# Shaping a nanobody against a sugar dehydrogenase domain

A tryptophan, carried on a loop with a proline just before it, is the landmark of this binding site. The target is a bacterial UDP-glucose/GDP-mannose dehydrogenase C-terminal domain-containing protein, and the binder is a 114-residue nanobody. Every structure and every statement about binding here comes from computational prediction rather than measurement.

Target sequence: MVKLMIKKEHKINNSHVLVLGITFKENCPDIRNSKVIDIINELKSFGCLVDVFDPWADKEDVKHEYGIDLLCNIDEIKDKSYKGVVLAVAHNQFKELDFPSLRTNGAVIYDVKGILKRELIDNRL

Starting nanobody: QVQLVESGGGLVQAEGSLRLSCLVSGDEFPDSFQGWYRQAPGKQREFVARIYDDGRITYADSVRGRFTISKDNSKKTLYLQMGSLQPEDTAVYYCRLNSLREYWGQGTQVTVSS

The two are predicted to dock like this:
């Protein structure tokens, strides 16, 4: 499923991608058995450089469990040019993000949980 | 912006108690998690205790049963009640708040004499 969605956006291969969320579910700190790991690994298999941010996950716990270095602050994304943004876990904090600005900078927004308004996730329509 | 100020550290004898406080100032009180970390001389900073916005609490094994984390949202203050202190608990203690941004305090020294 995620693999097919990513392949349809030919710009994503070998690009910089932001993944938002890594916990098992929204508004929850549990990182065990997260399906987001499969998304991250699939993106990497397409040659993507993947940044991951989750305000509920402790970065030391994630590094220990999955070997992934989380971004420390969401402000770190301002210095980067993402071609894809994957909203993988629907944390309430992510509703505060400026998705229109990310889209204007060329990012395709993939809303896996379907929680954003359609106008915020329409990247090519 | 959020600022964190720790207090309550000091010198205490083994088996003693201390209560650390972390005053959160600013416009936001994070809704992810808050916690205490410590760093002993020559060691890496380590996790001590964490309280999540949903009320879950976790402790490092080394402090479980001796330390209690709590918070008072009306006072914007995070607490660490430390009991049965041992010389191994000697460290600089830092409070942390986490949401879209990670905030750290400047730390407060706790010294446990034998």
């Amino acid at each position: 499923m995620v693999k097919l969605m990513i392949k349809k956006e030919h710009k994503i291969n070998n690009s910089h991608v932001l993944v938002l969320g890594i916990t098992f579910k929204e508004n929850c700190p549990d990182i065990r058995n997260s399906k987001v790991i499969d998304i991250i690994n699939e993106l990497k298999s397409f040659g993507c450089l993947v940044d991951v941010f989750d305000p509920w996950a402790d970065k030391e716990d994630v590094k220990h469990e999955y070997g992934i270095d989380l971004l420390c602050n969401i402000d770190e994304i301002k210095d980067k040019s993402y071609k894809g943004v994957v909203l993988a876990v629907a944390h309430n904090q992510f509703k505060e993000l400026d998705f229109p600005s990310l889209r204007t900078n060329g990012a395709v927004i993939y809303d896996v949980k379907g929680i954003l308004k359609r106008e915020l996730i329409d990247n090519r329509l | 912006q959020v600022q964190l100020v720790e207090s309550g550290g000091g010198l205490v004898q083994a088996e003693g108690s201390l209560r650390l406080s972390c005053l959160v100032s600013g416009d936001e009180f994070p809704d992810s998690f808050q916690g205490w970390y410590r760093q002993a001389p020559g060691k890496q900073r380590e996790f001590v205790a964490r309280i999540y916005d949903d009320g879950r609490i976790t402790y490092a094994d080394s402090v479980r049963g001796r330390f209690t984390i709590s918070k008072d949202n009306s006072k914007k203050t995070l607490y660490l009640q430390m009991g049965s202190l041992q010389p191994e608990d000697t460290a600089v203690y830092y409070c942390r708040l986490n949401s879209l941004r990670e905030y750290w305090g400047q730390g407060t020294q706790v010294t446990v004499s034998s």

Residues are numbered sequentially along each chain, not by an antibody scheme. Initially, the nanobody's Ser32 and Phe33 in CDR1, with Tyr52 and Asp53 in CDR2, gather around the target's Trp56. Its Arg50 and Arg96 form salt bridges to the target's Asp58, while CDR3 reaches toward the target's Ile74. All mutations are in the nanobody, and each design is built from and compared with the incumbent, the best design so far.

## Design 1: Asp53Ile

The Asp53Ile variant, set against the starting incumbent, is predicted to be a weaker binder. Asp53 lies against the target's Trp56, where a hydrocarbon side chain might seem a natural partner for the indole ring. The mutant cannot be placed reliably on the target, however, so its contacts offer no explanation.

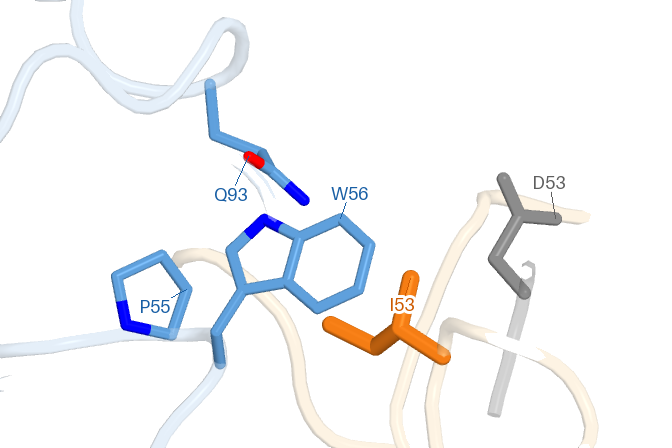
Asp53Ile beside the target's Pro55, Trp56 and Gln93, with the old side chain gray, the new one orange and target residues blue. The close-ups each come from a single predicted structure, whose polar contacts are dashed; only those that persist from model to model count as bonds in the text.

## Design 2: Asp53Trp, Asp54Asn and Arg101Asn

What Asp53Trp, Asp54Asn and Arg101Asn together produce is weaker predicted binding. The first two remove negative charges from CDR2 near the target's Trp56, and one adds considerable bulk. The third gives up a CDR3 salt bridge to the target's Asp75, although it also removes a positive charge near the target's Lys78. No dependable complex emerges, and no single mutation can be blamed.

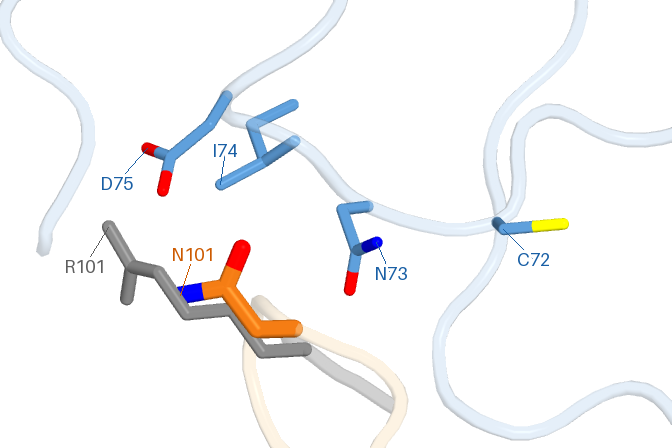
Arg101Asn with the target's Cys72, Asn73, Ile74 and Asp75.

## Design 3: Arg56Ile

Arg56Ile is expected to leave the nanobody less able to bind. Arg56, in CDR2, rests on the target's Pro29. Isoleucine could in principle cover a proline ring too, but it is shorter and uncharged. The mutant's position on the target is uncertain, leaving the cause unresolved.

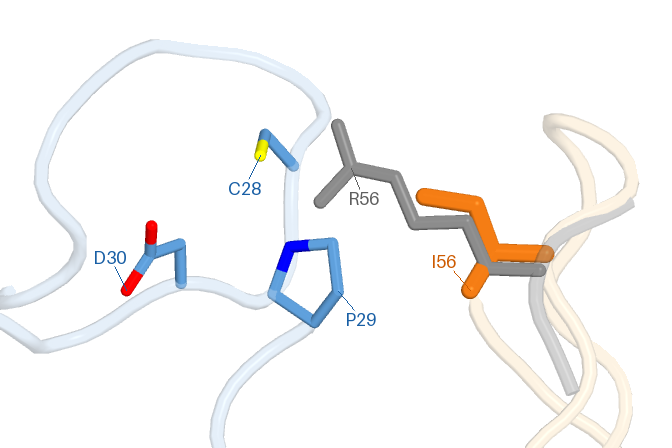
Arg56Ile with the target's Cys28, Pro29 and Asp30.

## Design 4: Pro30Thr

The Pro30Thr mutation is classed as roughly neutral for predicted affinity. Pro30, in CDR1, has no consistent contact with the target. Threonine touches the target's Gln93 and hydrogen bonds to its Glu96 through both backbone and side chain, while the neighboring Asp31 gains a backbone hydrogen bond to Gln93. These additions bring no clear benefit, and the incumbent stays.

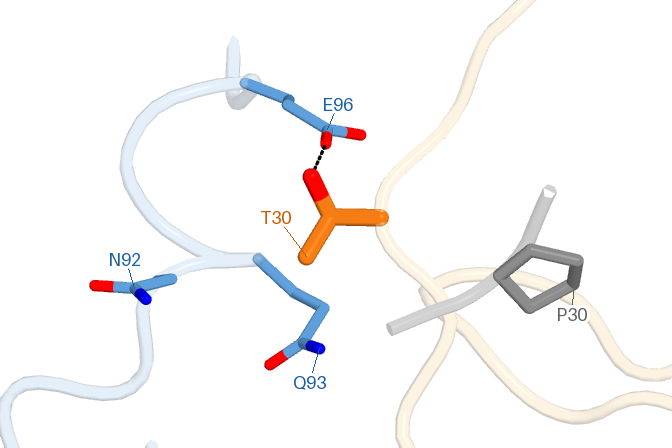
Pro30Thr with the target's Asn92, Gln93 and Glu96, the old binder overlaid on the new pose.

## Design 5: Asp54Asn

All told, the Asp54Asn variant is predicted to bind more strongly. Asp54 only grazes the target's Asn27, Pro29 and Trp56, whereas asparagine settles against Trp56, and the nanobody's Ser32 gains contact with the target's Pro55. An amide keeps the size and polarity of aspartate without its charge, which probably makes it easier to shield from water beside an aromatic ring. This design becomes the incumbent.

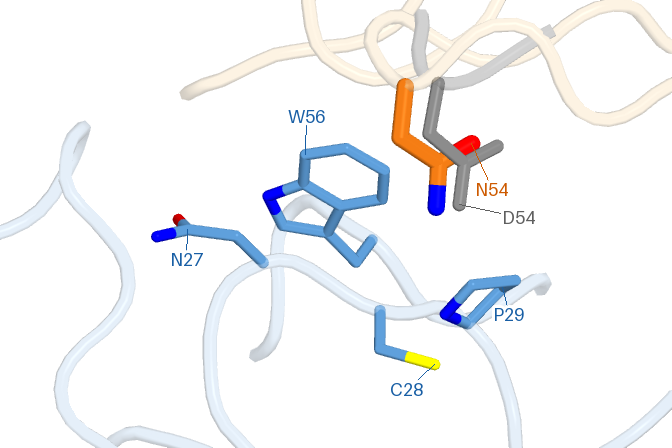
Asp54Asn with the target's Asn27, Cys28, Pro29 and Trp56.

## Design 6: Pro30Thr

Set against the Asn54 incumbent, the Pro30Thr variant is modelled as an equivalent binder. Threonine meets the target's Gln93, and Asp31 exchanges its side-chain hydrogen bond to Gln93 for a backbone one. The nanobody's Asn54 and Leu100 gain contacts with the target's Asn27 and Phe94, respectively, but Ser32 loses Gln93 and Phe33 loses Trp56. Gains and losses appear to cancel, and Pro30 remains.

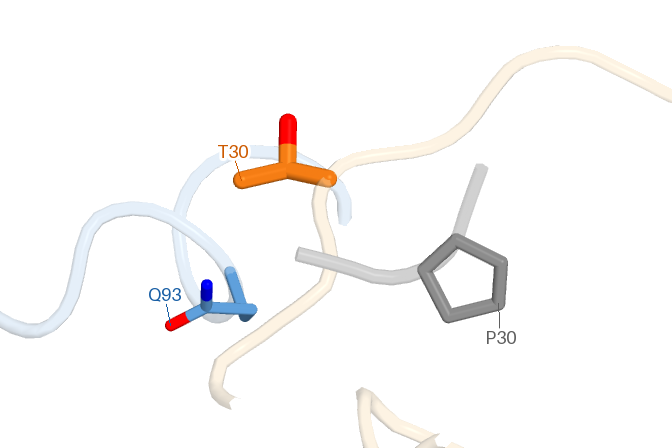
Pro30Thr with the target's Gln93, the old binder overlaid on the new pose.

## Design 7: Asp53Ile

What Asp53Ile produces, now alongside Asn54, is much weaker predicted binding. Aspartate's contact with the target's Trp56 gives way to a complex too uncertain to interpret. Neutralizing position 54 is evidently not enough to accommodate isoleucine next door.

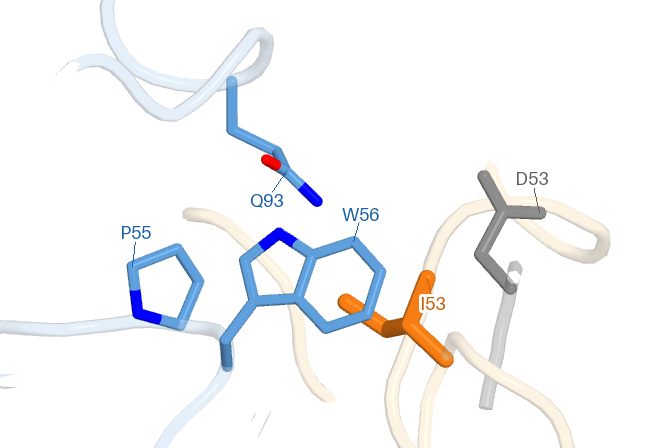
Asp53Ile with the target's Pro55, Trp56 and Gln93.

## Design 8: Ser32Ala, Gln34Leu and Asp53Ile

Ser32Ala, Gln34Leu and Asp53Ile are expected to leave the nanobody far less able to bind. Alanine lacks the hydroxyl with which Ser32 can hydrogen bond to the target's Gln93 and Pro55 backbone, while Gln34 has no regular target contact to lose. No reliable binding geometry results. Since Asp53Ile alone fares badly, the effects of its two companions remain unknown.

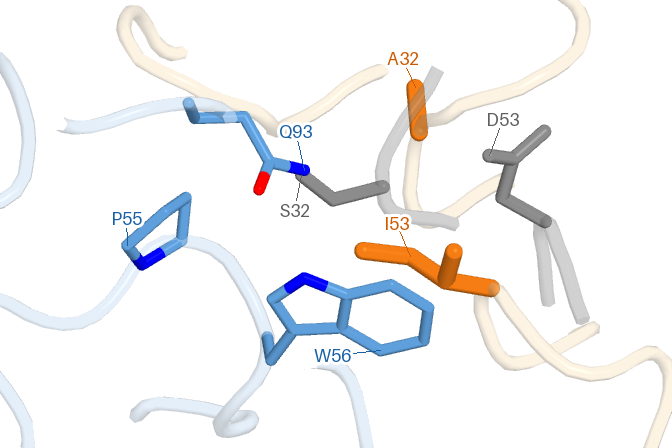
Ser32Ala and Asp53Ile with the target's Pro55, Trp56 and Gln93.

## Design 9: Asn54Arg

The Asn54Arg mutation is predicted to be affinity-reducing. Asparagine lies on the target's Trp56, but arginine finds no lasting partner. The nanobody's Phe33 and Asp53 also lose Trp56, and Ser32 loses the target's Pro55. A long, charged side chain here seems to unsettle the whole cluster around the tryptophan.

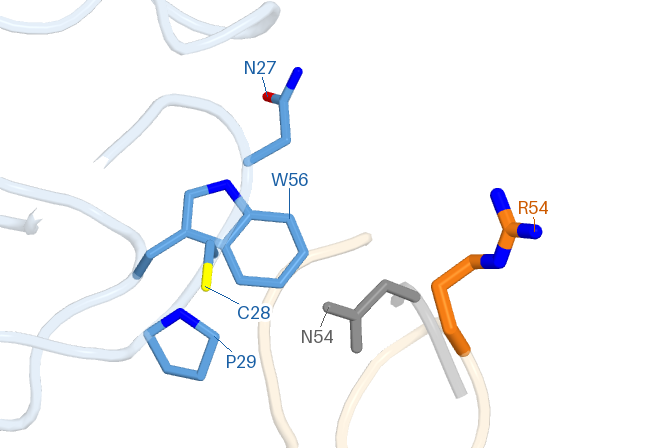
Asn54Arg with the target's Asn27, Cys28, Pro29 and Trp56.

## Design 10: Arg56Trp

Overall, the Arg56Trp variant binds about as well in the prediction. In the incumbent, Arg56 both covers the target's Pro29 and forms a salt bridge to its Asp30. Tryptophan gives up that charge pair but spreads over the target's Cys28 and Pro29, plausibly an even trade. The incumbent is retained.

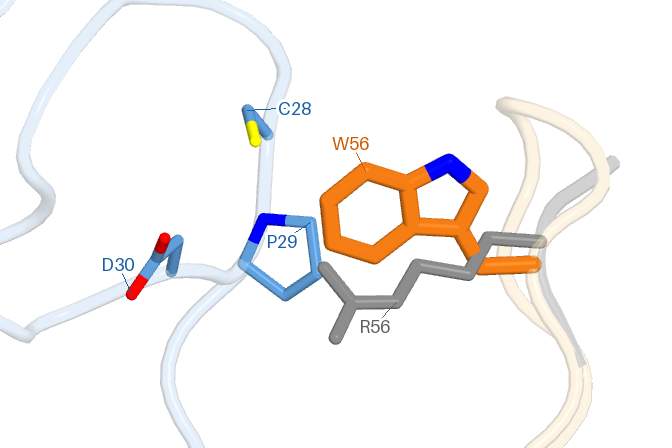
Arg56Trp with the target's Cys28, Pro29 and Asp30.

## Design 11: Asp31Ser

The Asp31Ser variant, compared with the incumbent, is computed to be an equivalent binder. Asp31 hydrogen bonds to the target's Gln93, which the shorter serine merely brushes. Ser32 also loses its bond to Gln93, and Leu100 its contact with the target's Glu96. These interactions apparently contribute little here, but with nothing gained, Asp31 stays.

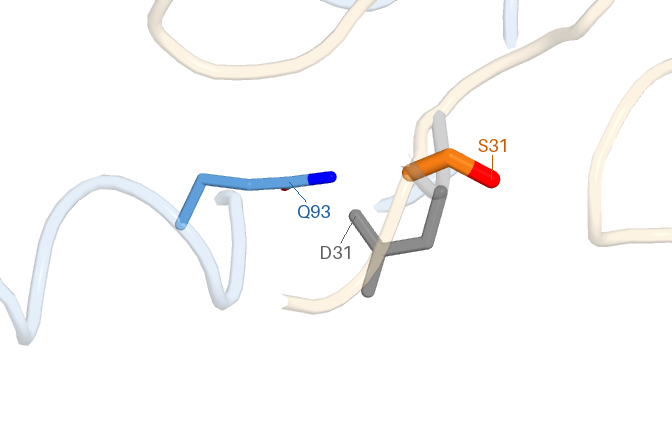
Asp31Ser with the target's Gln93.

## Design 12: Leu100Tyr

What Leu100Tyr produces is a large loss of predicted binding. Leu100, in CDR3, nestles among the target's Phe53, Ile74, Gln93, Glu96 and Leu97, and makes a backbone-to-backbone hydrogen bond with Ile74. Tyrosine is longer, with a rigid ring and a polar tip, and probably does not fit this largely hydrophobic pocket. The mutant has no well-defined placement.

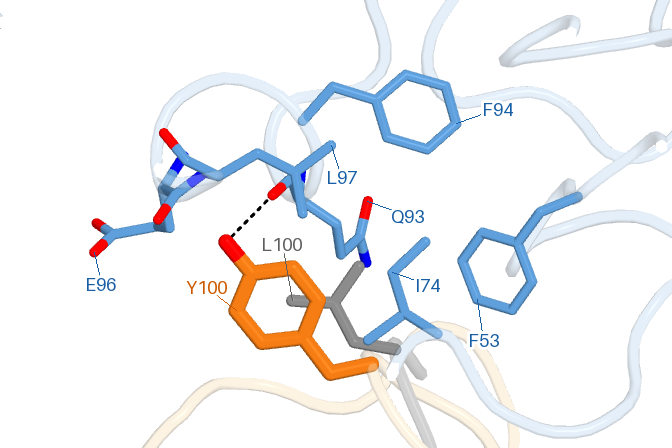
Leu100Tyr with the target's Phe53, Ile74, Gln93, Phe94, Glu96 and Leu97.

## Design 13: Leu100Ser

Leu100Ser is expected to leave the nanobody much less able to bind. Small, polar serine would leave the space between the target's Phe53, Ile74 and Leu97 mostly empty, and again the complex is poorly defined. Together with the tyrosine result, this suggests that the pocket selects for both size and nonpolar character.

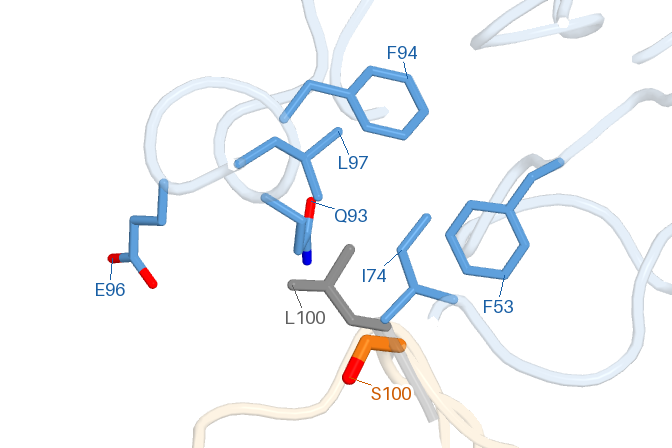
Leu100Ser with the target's Phe53, Ile74, Gln93, Phe94, Glu96 and Leu97.

## Design 14: Asn54Leu

The Asn54Leu mutation is classed as reducing predicted affinity. Leucine resembles asparagine in shape but cannot hydrogen bond through its side chain, and no trustworthy model shows it keeping the contact with the target's Trp56. Since asparagine outperforms aspartate, arginine and leucine, the position seems to prefer a compact, neutral, polar group.

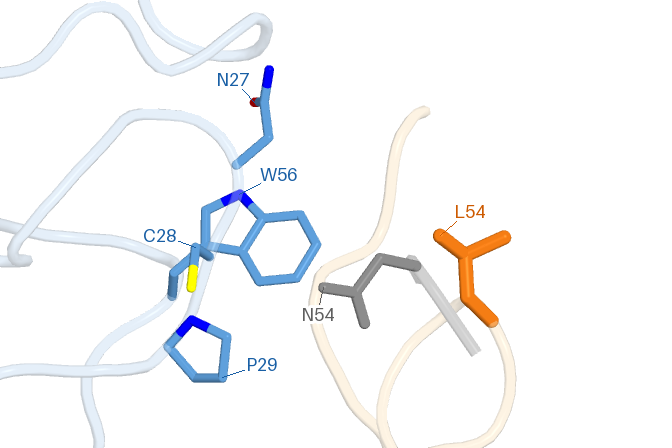
Asn54Leu with the target's Asn27, Cys28, Pro29 and Trp56.

## Design 15: Ser99His

All told, the Ser99His variant is predicted to bind far more weakly. Ser99, in CDR3, only skims the target's Phe53, Pro55 and Gln93, but light contact need not mean spare room. An imidazole ring may crowd the approach of the adjacent Leu100, although the model is too uncertain to show this.

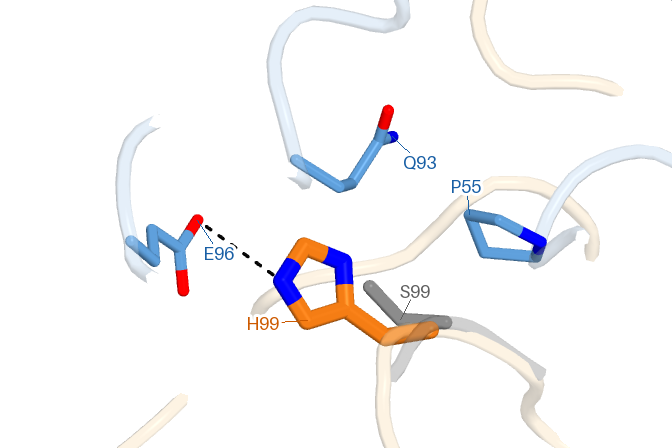
Ser99His with the target's Pro55, Gln93 and Glu96.

## Design 16: Ser99Leu

Measured against the incumbent's predicted binding, the Ser99Leu variant is a far weaker binder. A nonpolar side chain near the target's Phe53 and Pro55 does no more than histidine to yield a credible complex. Both replacements are larger than serine, which suggests limited space, or a need for serine in shaping the loop.

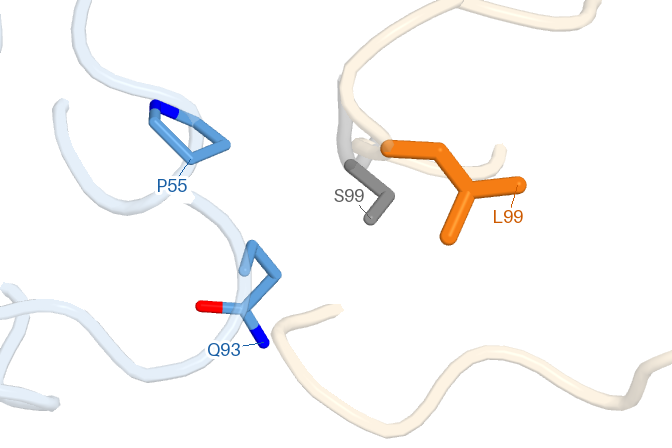
Ser99Leu with the target's Pro55 and Gln93.

## Design 17: Ser32Ala, Asp53Ile and Arg56Ile

What Ser32Ala, Asp53Ile and Arg56Ile together produce is tighter predicted binding. Ala32 gives up serine's two hydrogen bonds but still lies against the target's Pro55 and Trp56. Ile53 contacts Trp56, and Ile56 covers the target's Pro29 without the salt bridge to Asp30. The nanobody's Asp31 now holds the target's Gln93 through its backbone instead of its side chain.

The three may form a more coherent nonpolar surface over the target's rings. Each has appeared in a design that fared worse, so the benefit seems to depend on context and cannot be credited to any one of them. All three pass into the new incumbent.

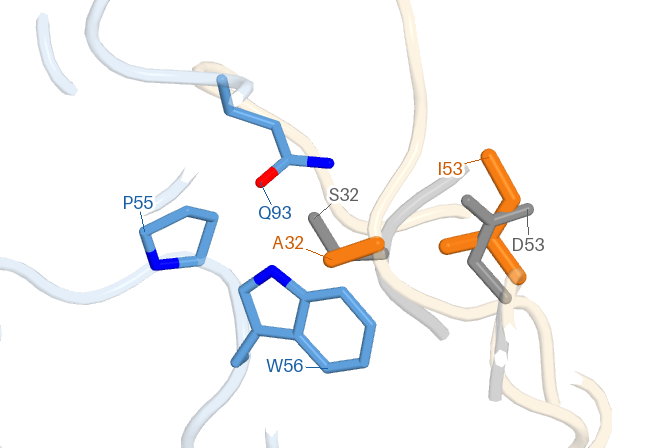
Ser32Ala and Asp53Ile with the target's Pro55, Trp56 and Gln93.

## Design 18: Pro30Thr

On this incumbent, Pro30Thr is expected to leave the nanobody far better able to bind. Proline scarcely reaches the target's Gln93 and Glu96. Threonine supplies a backbone NH and a hydroxyl, both absent in proline, and makes backbone and side-chain hydrogen bonds to Glu96. Similar bonds bring no advantage in design 4, so they cannot be the whole explanation; the remodelled surface nearby may let them count. This design becomes the incumbent.

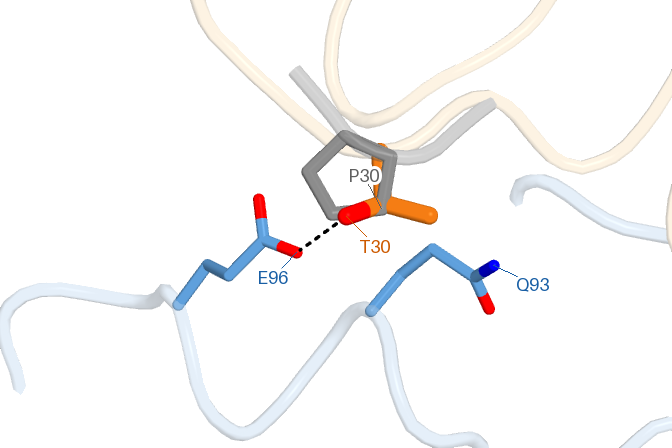
Pro30Thr with the target's Gln93 and Glu96.

## Design 19: Ile53Leu

The Ile53Leu mutation is predicted to be strongly affinity-reducing. Leucine still touches the target's Trp56, and Thr30 gains contact with its Gln93. However, the target's Glu96 loses its backbone hydrogen bond from Thr30 and its contacts with the nanobody's Phe29 and Leu100. Moving a side-chain branch by one carbon apparently shifts how the binder sits, with consequences across the interface. Ile53 stays.

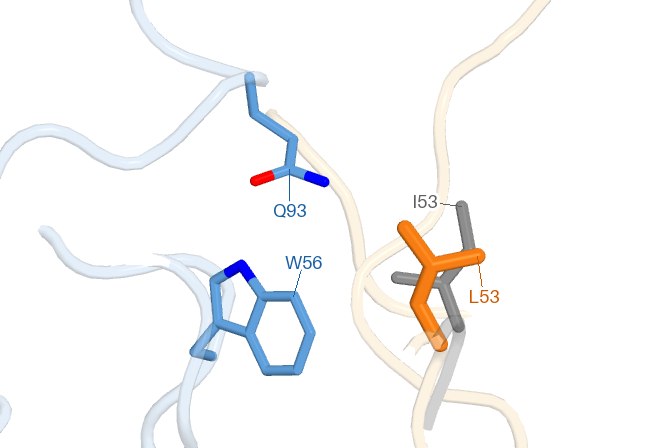
Ile53Leu with the target's Trp56 and Gln93.

## The resulting nanobody

The best design is design 18, carrying Pro30Thr, Ser32Ala, Asp53Ile, Asp54Asn and Arg56Ile. It is predicted to bind far better than the starting nanobody, with moderate confidence in the modelled interface.

Final nanobody: QVQLVESGGGLVQAEGSLRLSCLVSGDEFTDAFQGWYRQAPGKQREFVARIYINGIITYADSVRGRFTISKDNSKKTLYLQMGSLQPEDTAVYYCRLNSLREYWGQGTQVTVSS

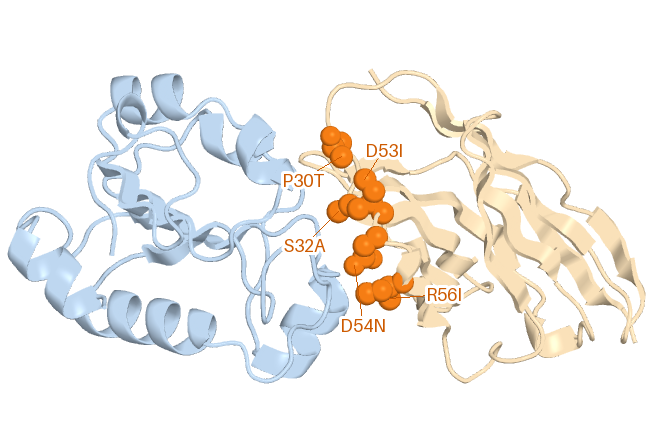
The whole final complex, with the target pale blue, the binder pale orange and side chains that differ from the start shown as orange spheres.

## What this target wants from a binder

The predictions favor a close-fitting, largely nonpolar cover for the target's Pro29, Pro55 and Trp56, supplied by the binder's Ala32, Phe33, Tyr52, Ile53 and Ile56. The alanine and two isoleucines are favored as a set. At position 54 they favor neutral asparagine, which in the final model touches Trp56 and hydrogen bonds to the backbone of the target's Asn27.

They also favor leucine at 100, filling the pocket by the target's Phe53, Ile74 and Leu97, with a small serine before it. Once the nonpolar cover is present, threonine at 30 is favored as a hydrogen-bond donor to the target's Glu96.

The final model retains salt bridges from the binder's Arg50 and Arg96 to the target's Asp58, from Arg50 to Asp61, from Arg101 to Asp75 and from Glu102 to Lys59, though none is tested in isolation. The predictions argue against bulk at binder position 99, tyrosine or serine at 100, a charged residue or leucine at 54, and treating leucine as interchangeable with isoleucine at 53.